Engineer: The target is a TfoX/Sxy family protein from Hyphomicrobiales.

Target sequence: MIEDPRFTAIADLFVDDSRVSHGTMMASYGLKVGGKIFAMLVGGRLVVKLPKPRVDALVAAGLAERFDPGHGRPMKEWASLIGDEPDWAGLAREAIAFVGASPVGRGLG

Starting minibinder: DEQYLEIFDKDGVILTLRFDDNFSDEDIKDLLDMPVEDAGGEKLTVSLNASKPIPDIFRRAWRYLKNNYPDDFGGSLEELEKELNQ

Modelled complex:
Amino acid sequence: MIEDPRFTAIADLFVDDSRVSHGTMMASYGLKVGGKIFAMLVGGRLVVKLPKPRVDALVAAGLAERFDPGHGRPMKEWASLIGDEPDWAGLAREAIAFVGASPVGRGLG
Amino acid sequence: DEQYLEIFDKDGVILTLRFDDNFSDEDIKDLLDMPVEDAGGEKLTVSLNASKPIPDIFRRAWRYLKNNYPDDFGGSLEELEKELNQ
């Protein structure tokens, strides 16, 4: 079993947040708020759900690429972080704020 | 010779599930939510390329979509149901 200390550090940020649970996602570890994944480790990279403009900015800065969950095209609101430069902790906090805010109904959130 | 389920819109394929993908029901939920949320209310199409007996992953995907997004796929979800039931 491989444990990635960088992702463990991200999980530890939320250890006292009763809204946050752990789950598996595509045989990888994920963090959930309200039953929805906001951060996960895929292929050794942190993948976070963020608003489209934020994902676009990260991609433009070379800090991420859009996450492709299958053999189609990448999602607009998911970023797979590149290398060690991206602020994993900061981006995970942005992700929980985005996903955890008002999950009732699409487009309100 | 490959079997798969695709979700697509007017611009092309968004997600493909393959018959040999090893996804739990929770993985299927998380993966299928992505294209629907990404569509922002636009209609999607789901289609199946498979042979009988239909691999179980595609039934699990259909069941999730039927139960959670019955109105997001137009007639394609009904057509998928027909294929699954022969």
């Amino acid at each position: 079993m491989i444990e990635d200390p960088r992702f463990t550090a991200i999980a530890d940020l939320f250890v006292d947040d009763s809204r946050v649970s752990h789950g598996t996602m595509m045989a990888s570890y994920g963090l959930k708020v309200g039953g929805k994944i906001f951060a996960m480790l895929v292929g050794g990279r942190l993948v976070v759900k963020l608003p489209k403009p934020r994902v676009d900015a990260l991609v433009a800065a070379g800090l991420a690429e859009r996450f492709d969950p299958g053999h189609g095209r990448p999602m607009k609101e998911w970023a797979s972080l590149i290398g060690d430069e991206p602020d994993w902790a900061g981006l995970a906090r942005e992700a929980i704020a985005f996903v955890g805010a008002s999950p009732v109904g699409r487009g309100l959130g | 010779d490959e079997q798969y389920l695709e979700i697509f819109d007017k611009d092309g394929v968004i997600l493909t599930l393959r018959f040999d993908d090893n996804f739990s029901d929770e993985d299927i939920k998380d993966l299928l939510d992505m294209p629907v949320e990404d569509a922002g209310g636009e209609k999607l199409t789901v289609s199946l390329n498979a042979s009988k007996p239909i691999p179980d992953i595609f039934r699990r995907a259909w069941r999730y979509l039927k139960n959670n997004y019955p109105d997001d796929f137009g007639g394609s979800l009904e057509e998928l149901e027909k294929e699954l039931n022969q």

Analyst: All structures and binding effects here are model predictions, and experiments might show otherwise.

Engineer: What does p.Glu37Asp do to the binder?

Analyst: Predicted affinity falls. Glu37, in the first helix, forms salt bridges with target Lys36 and Lys49, and the variant has no reliable placement. Aspartate keeps the charge but may be too short to reach those lysines.

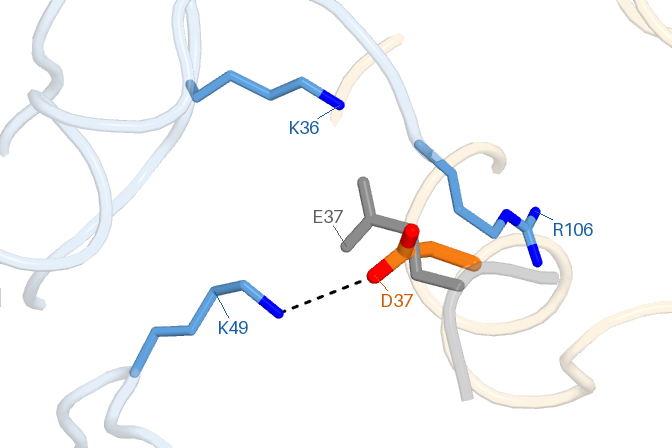
Binder p.Glu37Asp near target Lys36, Lys49 and Arg106, with old side chains gray, new ones orange and target residues blue. Each close-up shows one of several predicted models, with close polar atoms joined by dashes; a bond that most other predictions lack is treated as absent in the text.

Engineer: And p.Gly12Gln/p.Leu31Met?

Analyst: The pair ranks lower. Loop residue Gly12 only grazes target Arg73, while helical Leu31 rests against target Met25, Met26 and Pro69. The new binding mode is uncertain, and neither replacement can be blamed alone.

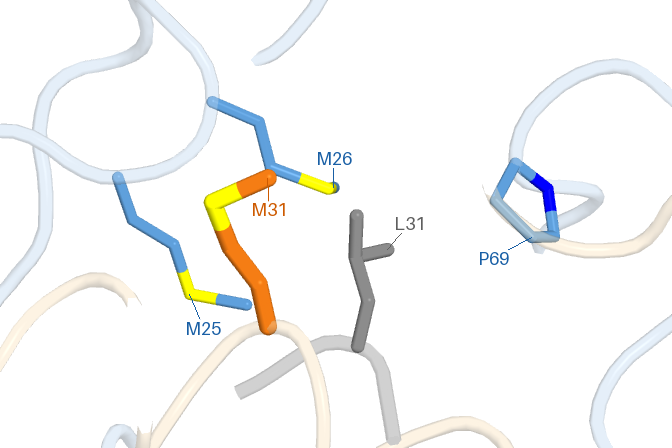
Binder p.Leu31Met beside target Met25, Met26 and Pro69.

Engineer: How about p.Lys29Asp/p.Asp38Gln in that helix?

Analyst: The modelled interaction gets weaker, with no dependable pose. Lys29 hydrogen-bonds to the backbone of target Gly35, and Asp38 to that of target Lys76. Reversing one charge and removing the other may disrupt these bonds.

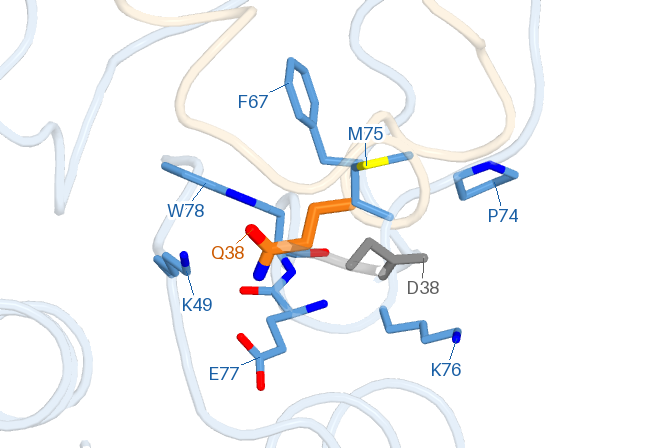
Binder p.Asp38Gln overlaid on the earlier pose, near target Met75, Lys76 and Glu77.

Engineer: What about p.Phe8Pro in the first strand?

Analyst: It is predicted to impair binding. Phe8 has no lasting target contact, so contacts don't explain why the pose becomes uncertain. Proline lacks a backbone NH and may disturb the binder's own sheet.

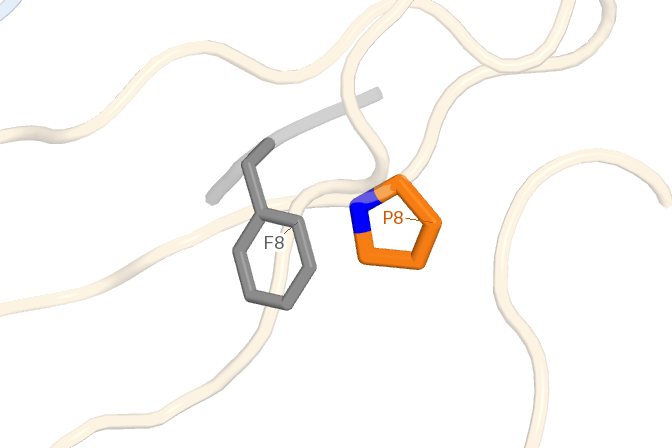
Binder p.Phe8Pro overlaid on the earlier pose, with no target residue close enough to draw.

Engineer: How does p.Leu31Tyr/p.Asp72Glu fare?

Analyst: Predicted affinity rises, making this the running best. Tyr31 keeps leucine's contact with target Met26 but not with Met25 or Pro69. Binder position 72 stays off the interface. An aromatic ring can pair well with methionine, though this step cannot separate the replacements.

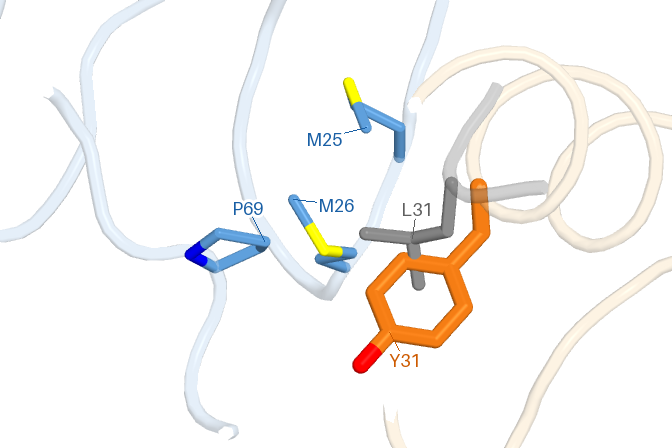
Binder p.Leu31Tyr beside target Met25, Met26 and Pro69.

Engineer: Building on that, p.Asp11Gly/p.Leu15Ile?

Analyst: It ranks far lower and cannot be placed reliably. Asp11 just brushes target Arg73, and Leu15, in the second strand, leans on target Pro69. Glycine may loosen the loop, and isoleucine's branching may fit poorly.

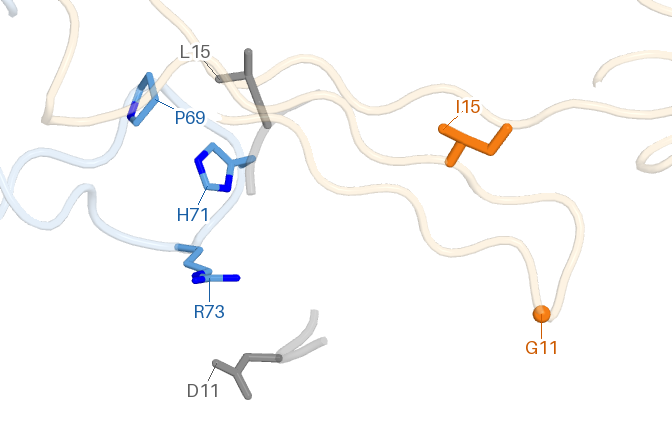
Binder p.Asp11Gly/p.Leu15Ile overlaid on the earlier pose, near target Pro69, His71 and Arg73.

Engineer: What happens with p.Asp9Asn/p.Asp30Arg?

Analyst: Predicted affinity falls sharply, and the pose is unresolved. Asp9 forms a salt bridge with target Arg73, as Asp30 does with target Lys32. Both acids disappear, and Arg30 would probably put positive charge beside the lysine.

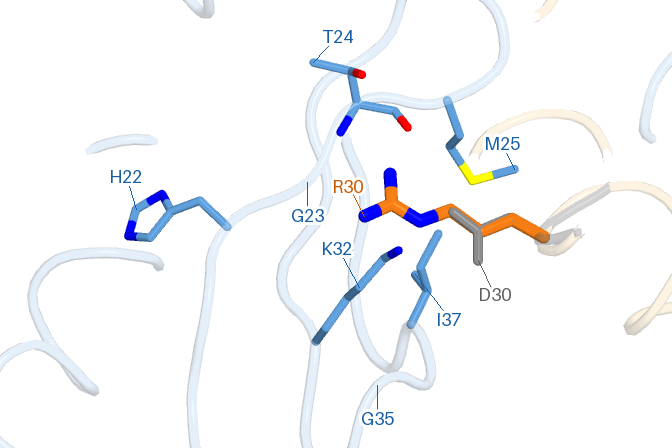
Binder p.Asp30Arg overlaid on the earlier pose, near target Met25, Lys32 and Ile37.

Engineer: And p.Asp11Gly alone?

Analyst: It ranks lower. Position 11 still skims target Arg73, but binder Leu15 loses target Pro69, perhaps through added loop flexibility. The milder drop suggests that Ile15 added harm in the earlier pair.

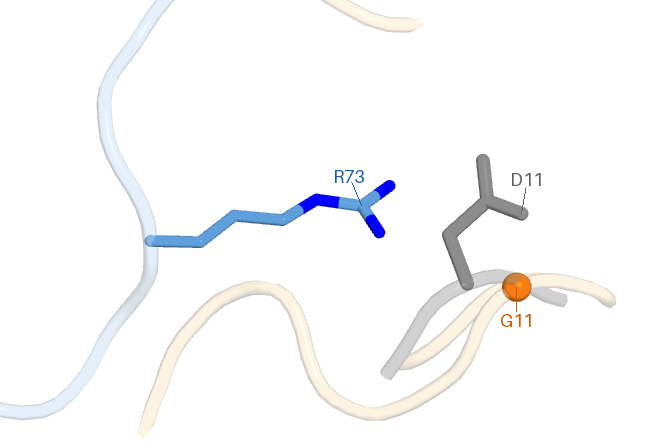
Binder p.Asp11Gly near target Arg73.

Engineer: What comes of p.Ile14Val/p.Pro35Tyr?

Analyst: The modelled interaction gets stronger, and this becomes the running best. Pro35, in the first helix, hardly reached target Met75. Tyr35 lies against target Pro69, His71, Gly72 and Met75, and hydrogen-bonds to the His71 and Gly72 backbone. Strand residue 14 trades packing against target Arg73 for a backbone hydrogen bond with it.

The pose shifts: binder Asp33 gains target Lys36 and binder Met34 gains target Met26, while binder Leu15 and Phe23 leave target Pro69 and Met26, respectively. Tyrosine's ring and hydroxyl plausibly suit this target loop, but Val14 may contribute too.

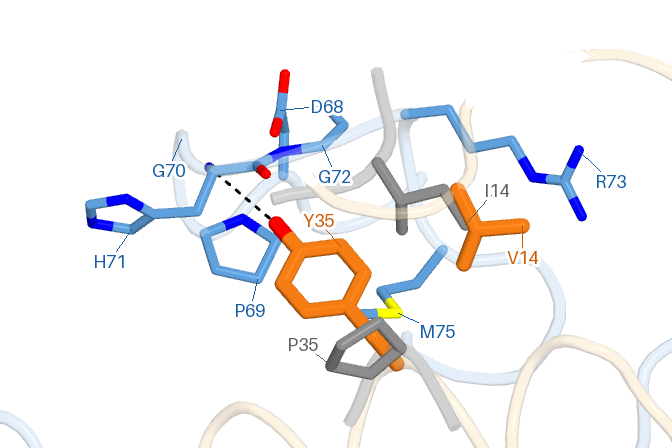
Binder p.Ile14Val/p.Pro35Tyr beside target Pro69, His71, Gly72, Arg73 and Met75.

Engineer: From there, p.Asp9Ser/p.Asp21Phe?

Analyst: Predicted affinity falls. Ser9 offers target Arg73 a hydrogen bond in place of a salt bridge, and Phe21 loses aspartate's faint contact with target His71. A new bridge from binder Glu42 to target Lys76 apparently doesn't compensate.

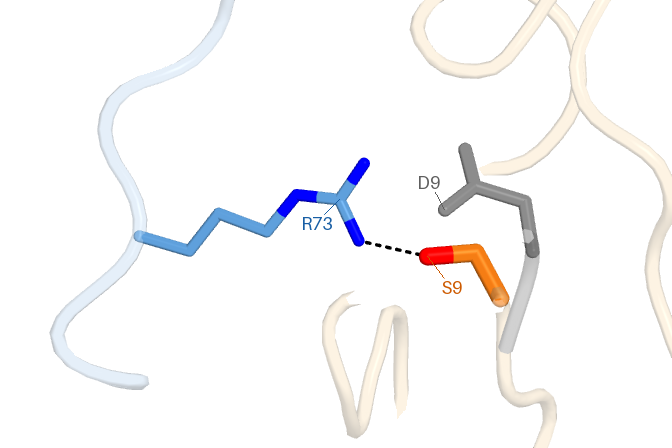
Binder p.Asp9Ser near target Arg73.

Engineer: What about p.Tyr31Leu/p.Tyr35Val?

Analyst: Together they are predicted to impair binding greatly. Leu31 contacts target Met25 and Pro69 instead of Met26 and His71. Val35 scarcely reaches target Met75 and loses tyrosine's hydrogen bonds. These smaller side chains probably leave the target loop poorly supported.

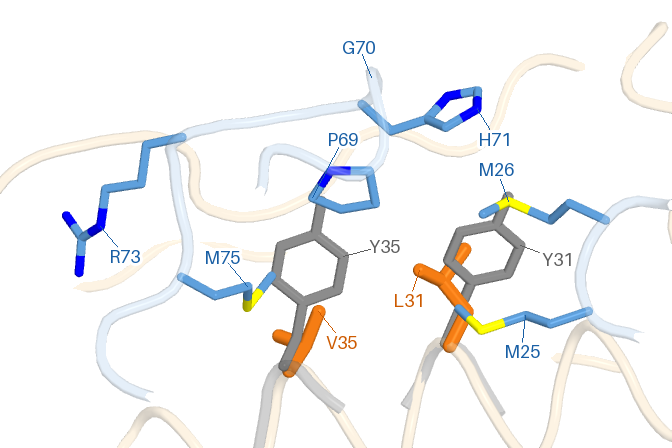
Binder p.Tyr31Leu/p.Tyr35Val near target Met25, Met26, Pro69, His71 and Met75.

Engineer: And p.Met34Asp/p.Asp38Lys?

Analyst: The modelled interaction gets much weaker, without a trustworthy pose. Met34 nestles among target Met26, Pro69, Met75 and Trp78, a hydrophobic patch where charge is probably costly. Lys38 might relieve Asp38's repulsion with target Glu77, but could forfeit its hydrogen bonds to the Lys76 and Glu77 backbone.

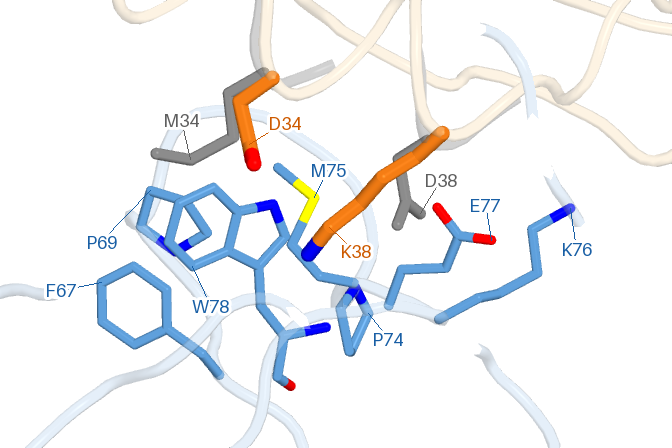
Binder p.Met34Asp/p.Asp38Lys overlaid on the earlier pose, near target Pro69, Met75, Lys76, Glu77 and Trp78.

Engineer: How does p.Asp9Gln/p.Gly12Ser compare?

Analyst: It ranks lower. Gln9 reduces the salt bridge with target Arg73 to a hydrogen bond, and Ser12 loses glycine's marginal contact there. Asparagine, serine and glutamine at position 9 all accompany losses, suggesting that charge matters, though each comes with another replacement.

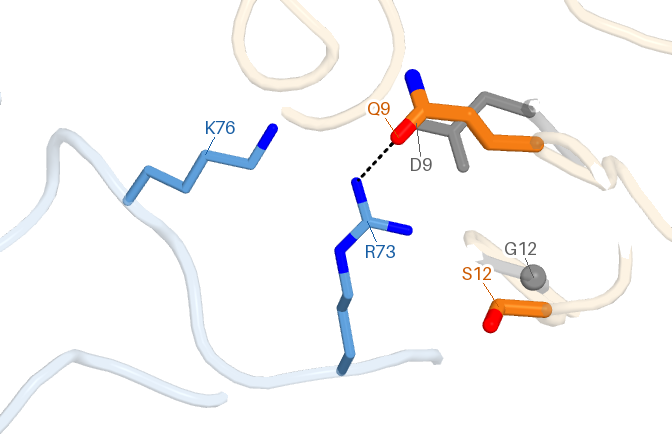
Binder p.Asp9Gln/p.Gly12Ser near target Arg73 and Lys76.

Engineer: What does p.Leu15Phe do?

Analyst: Predicted affinity rises, so Phe15 joins the running best. Both leucine and phenylalanine lie against target His71 in this pose. With the partner unchanged, the gain may come from a flat ring fitting histidine better.

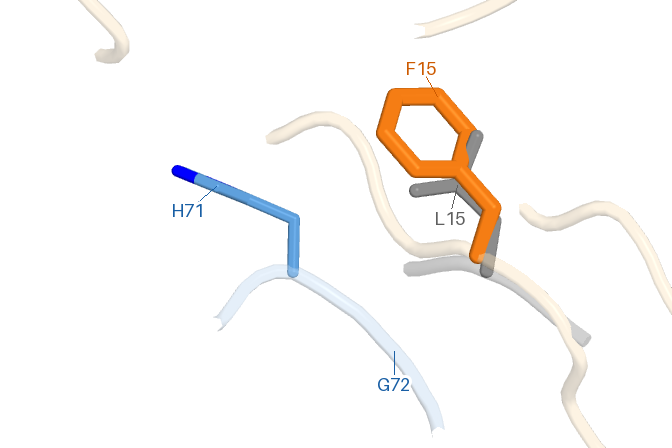
Binder p.Leu15Phe beside target His71 and Gly72.

Engineer: Next door, p.Val13Phe/p.Thr16Asn?

Analyst: That ranks much lower. Val13 only grazed target Arg73, whereas Phe13 bonds to it through the backbone and contacts target His71. However, the pose shifts, Asn16 loses threonine's backbone hydrogen bond with His71, and binder Val14 loses its own with Arg73. Disrupted strand pairing probably outweighs the new contacts.

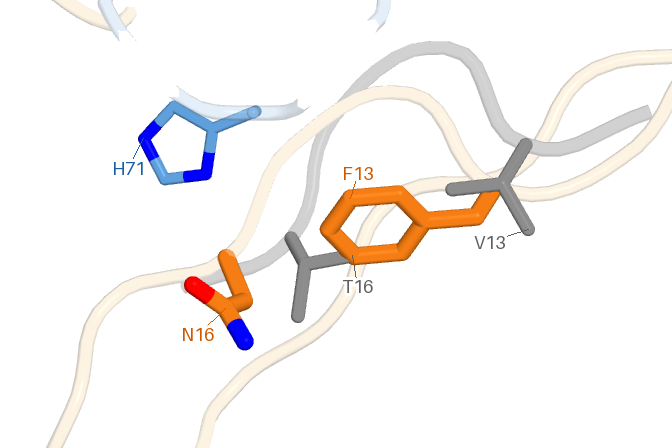
Binder p.Val13Phe/p.Thr16Asn near target His71.

Engineer: And p.Tyr31Val/p.Asp38Leu?

Analyst: Predicted affinity falls steeply, and no pose is convincing. Valine is probably too small to span target Met26 and His71 as Tyr31 does, and leucine's side chain cannot reproduce Asp38's bonds to the target backbone.

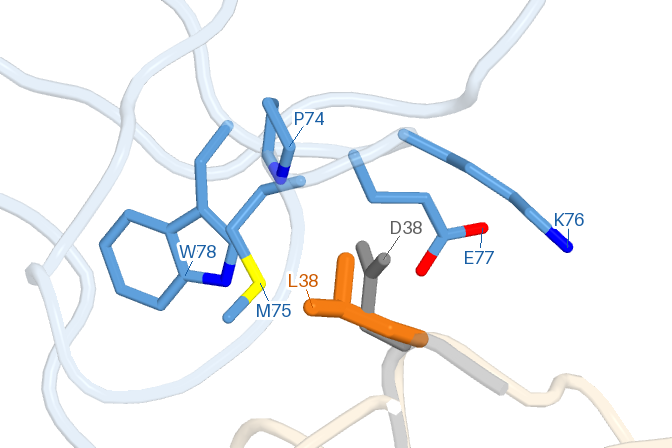
Binder p.Asp38Leu overlaid on the earlier pose, near target Met75, Lys76 and Glu77.

Engineer: What about the added hydroxyl of p.Phe23Tyr?

Analyst: It is predicted to impair binding severely. Loop residue Phe23 touches target His71, but Tyr23 holds no steady contact. Binder Val14 and Tyr35 also lose hydrogen bonds to target Arg73 and His71, respectively. The hydroxyl may not fit, unsettling the surrounding interface.

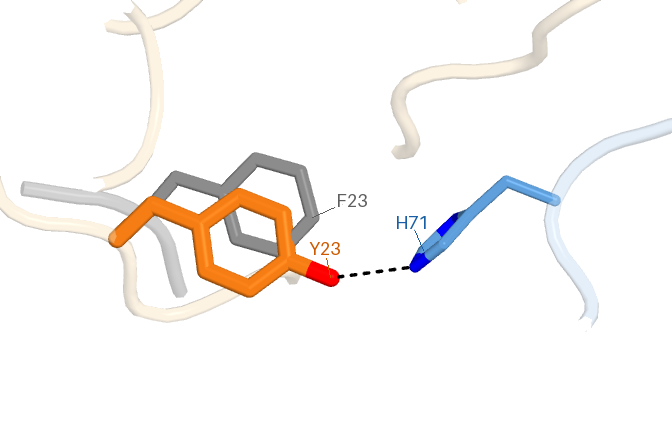
Binder p.Phe23Tyr near target His71.

Engineer: And p.Tyr31Leu by itself?

Analyst: The modelled interaction gets weaker. Leu31 keeps target Met26 but loses His71, and binder Met34 loses target Met26 and Pro69. This isolates a benefit of Tyr31. The larger drop with Val35 included suggests that Tyr35 matters too, although that design lacked Phe15.

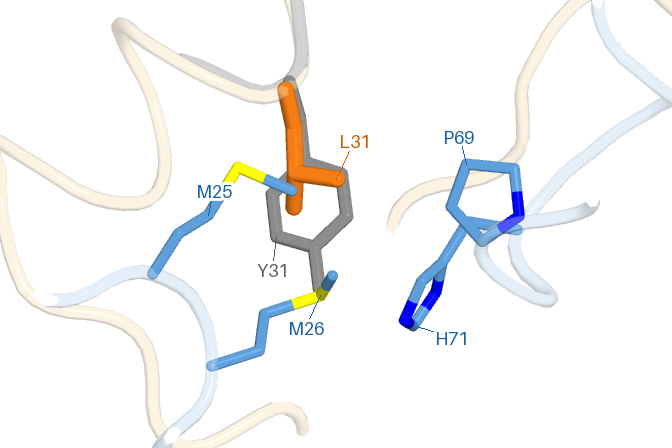
Binder p.Tyr31Leu near target Met25, Met26, Pro69 and His71.

Engineer: Which design is best overall?

Analyst: The one carrying p.Ile14Val/p.Leu15Phe/p.Leu31Tyr/p.Pro35Tyr/p.Asp72Glu. It ranks far higher than the start, with a confidently predicted interface.

Final sequence: DEQYLEIFDKDGVVFTLRFDDNFSDEDIKDYLDMYVEDAGGEKLTVSLNASKPIPDIFRRAWRYLKNNYPDEFGGSLEELEKELNQ

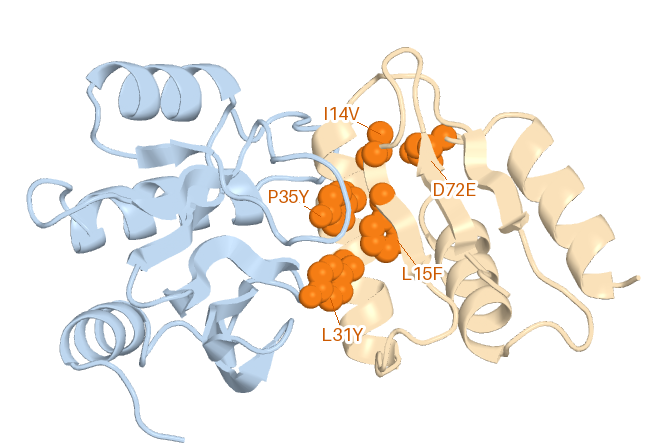
The final complex, with the target pale blue, the binder pale orange and side chains that differ from the start as orange spheres.

Engineer: What does this target want from a binder?

Analyst: The predictions favor aromatic rings around target His71: binder Phe15, Phe23, Tyr31 and Tyr35, with Tyr35 also bonding to the loop's backbone. They favor hydrophobic Met34 against the patch around target Met75 and Trp78, and backbone pairing from binder Val14 and Thr16 to target Arg73 and His71.

Acids complete the modelled interface: binder Asp9 for target Arg73, Glu26 and Asp30 for target Lys32, the long Glu37 for target Lys36 and Lys49, and Asp38 for the target backbone at Lys76 and Glu77. Several of these preferences rest on paired replacements, and Glu26 is never varied.

The predictions disfavor removing those acids, shortening Glu37, shrinking Tyr31 or Tyr35, charging position 34, adding a hydroxyl to Phe23, and placing proline at position 8 or glycine at position 11.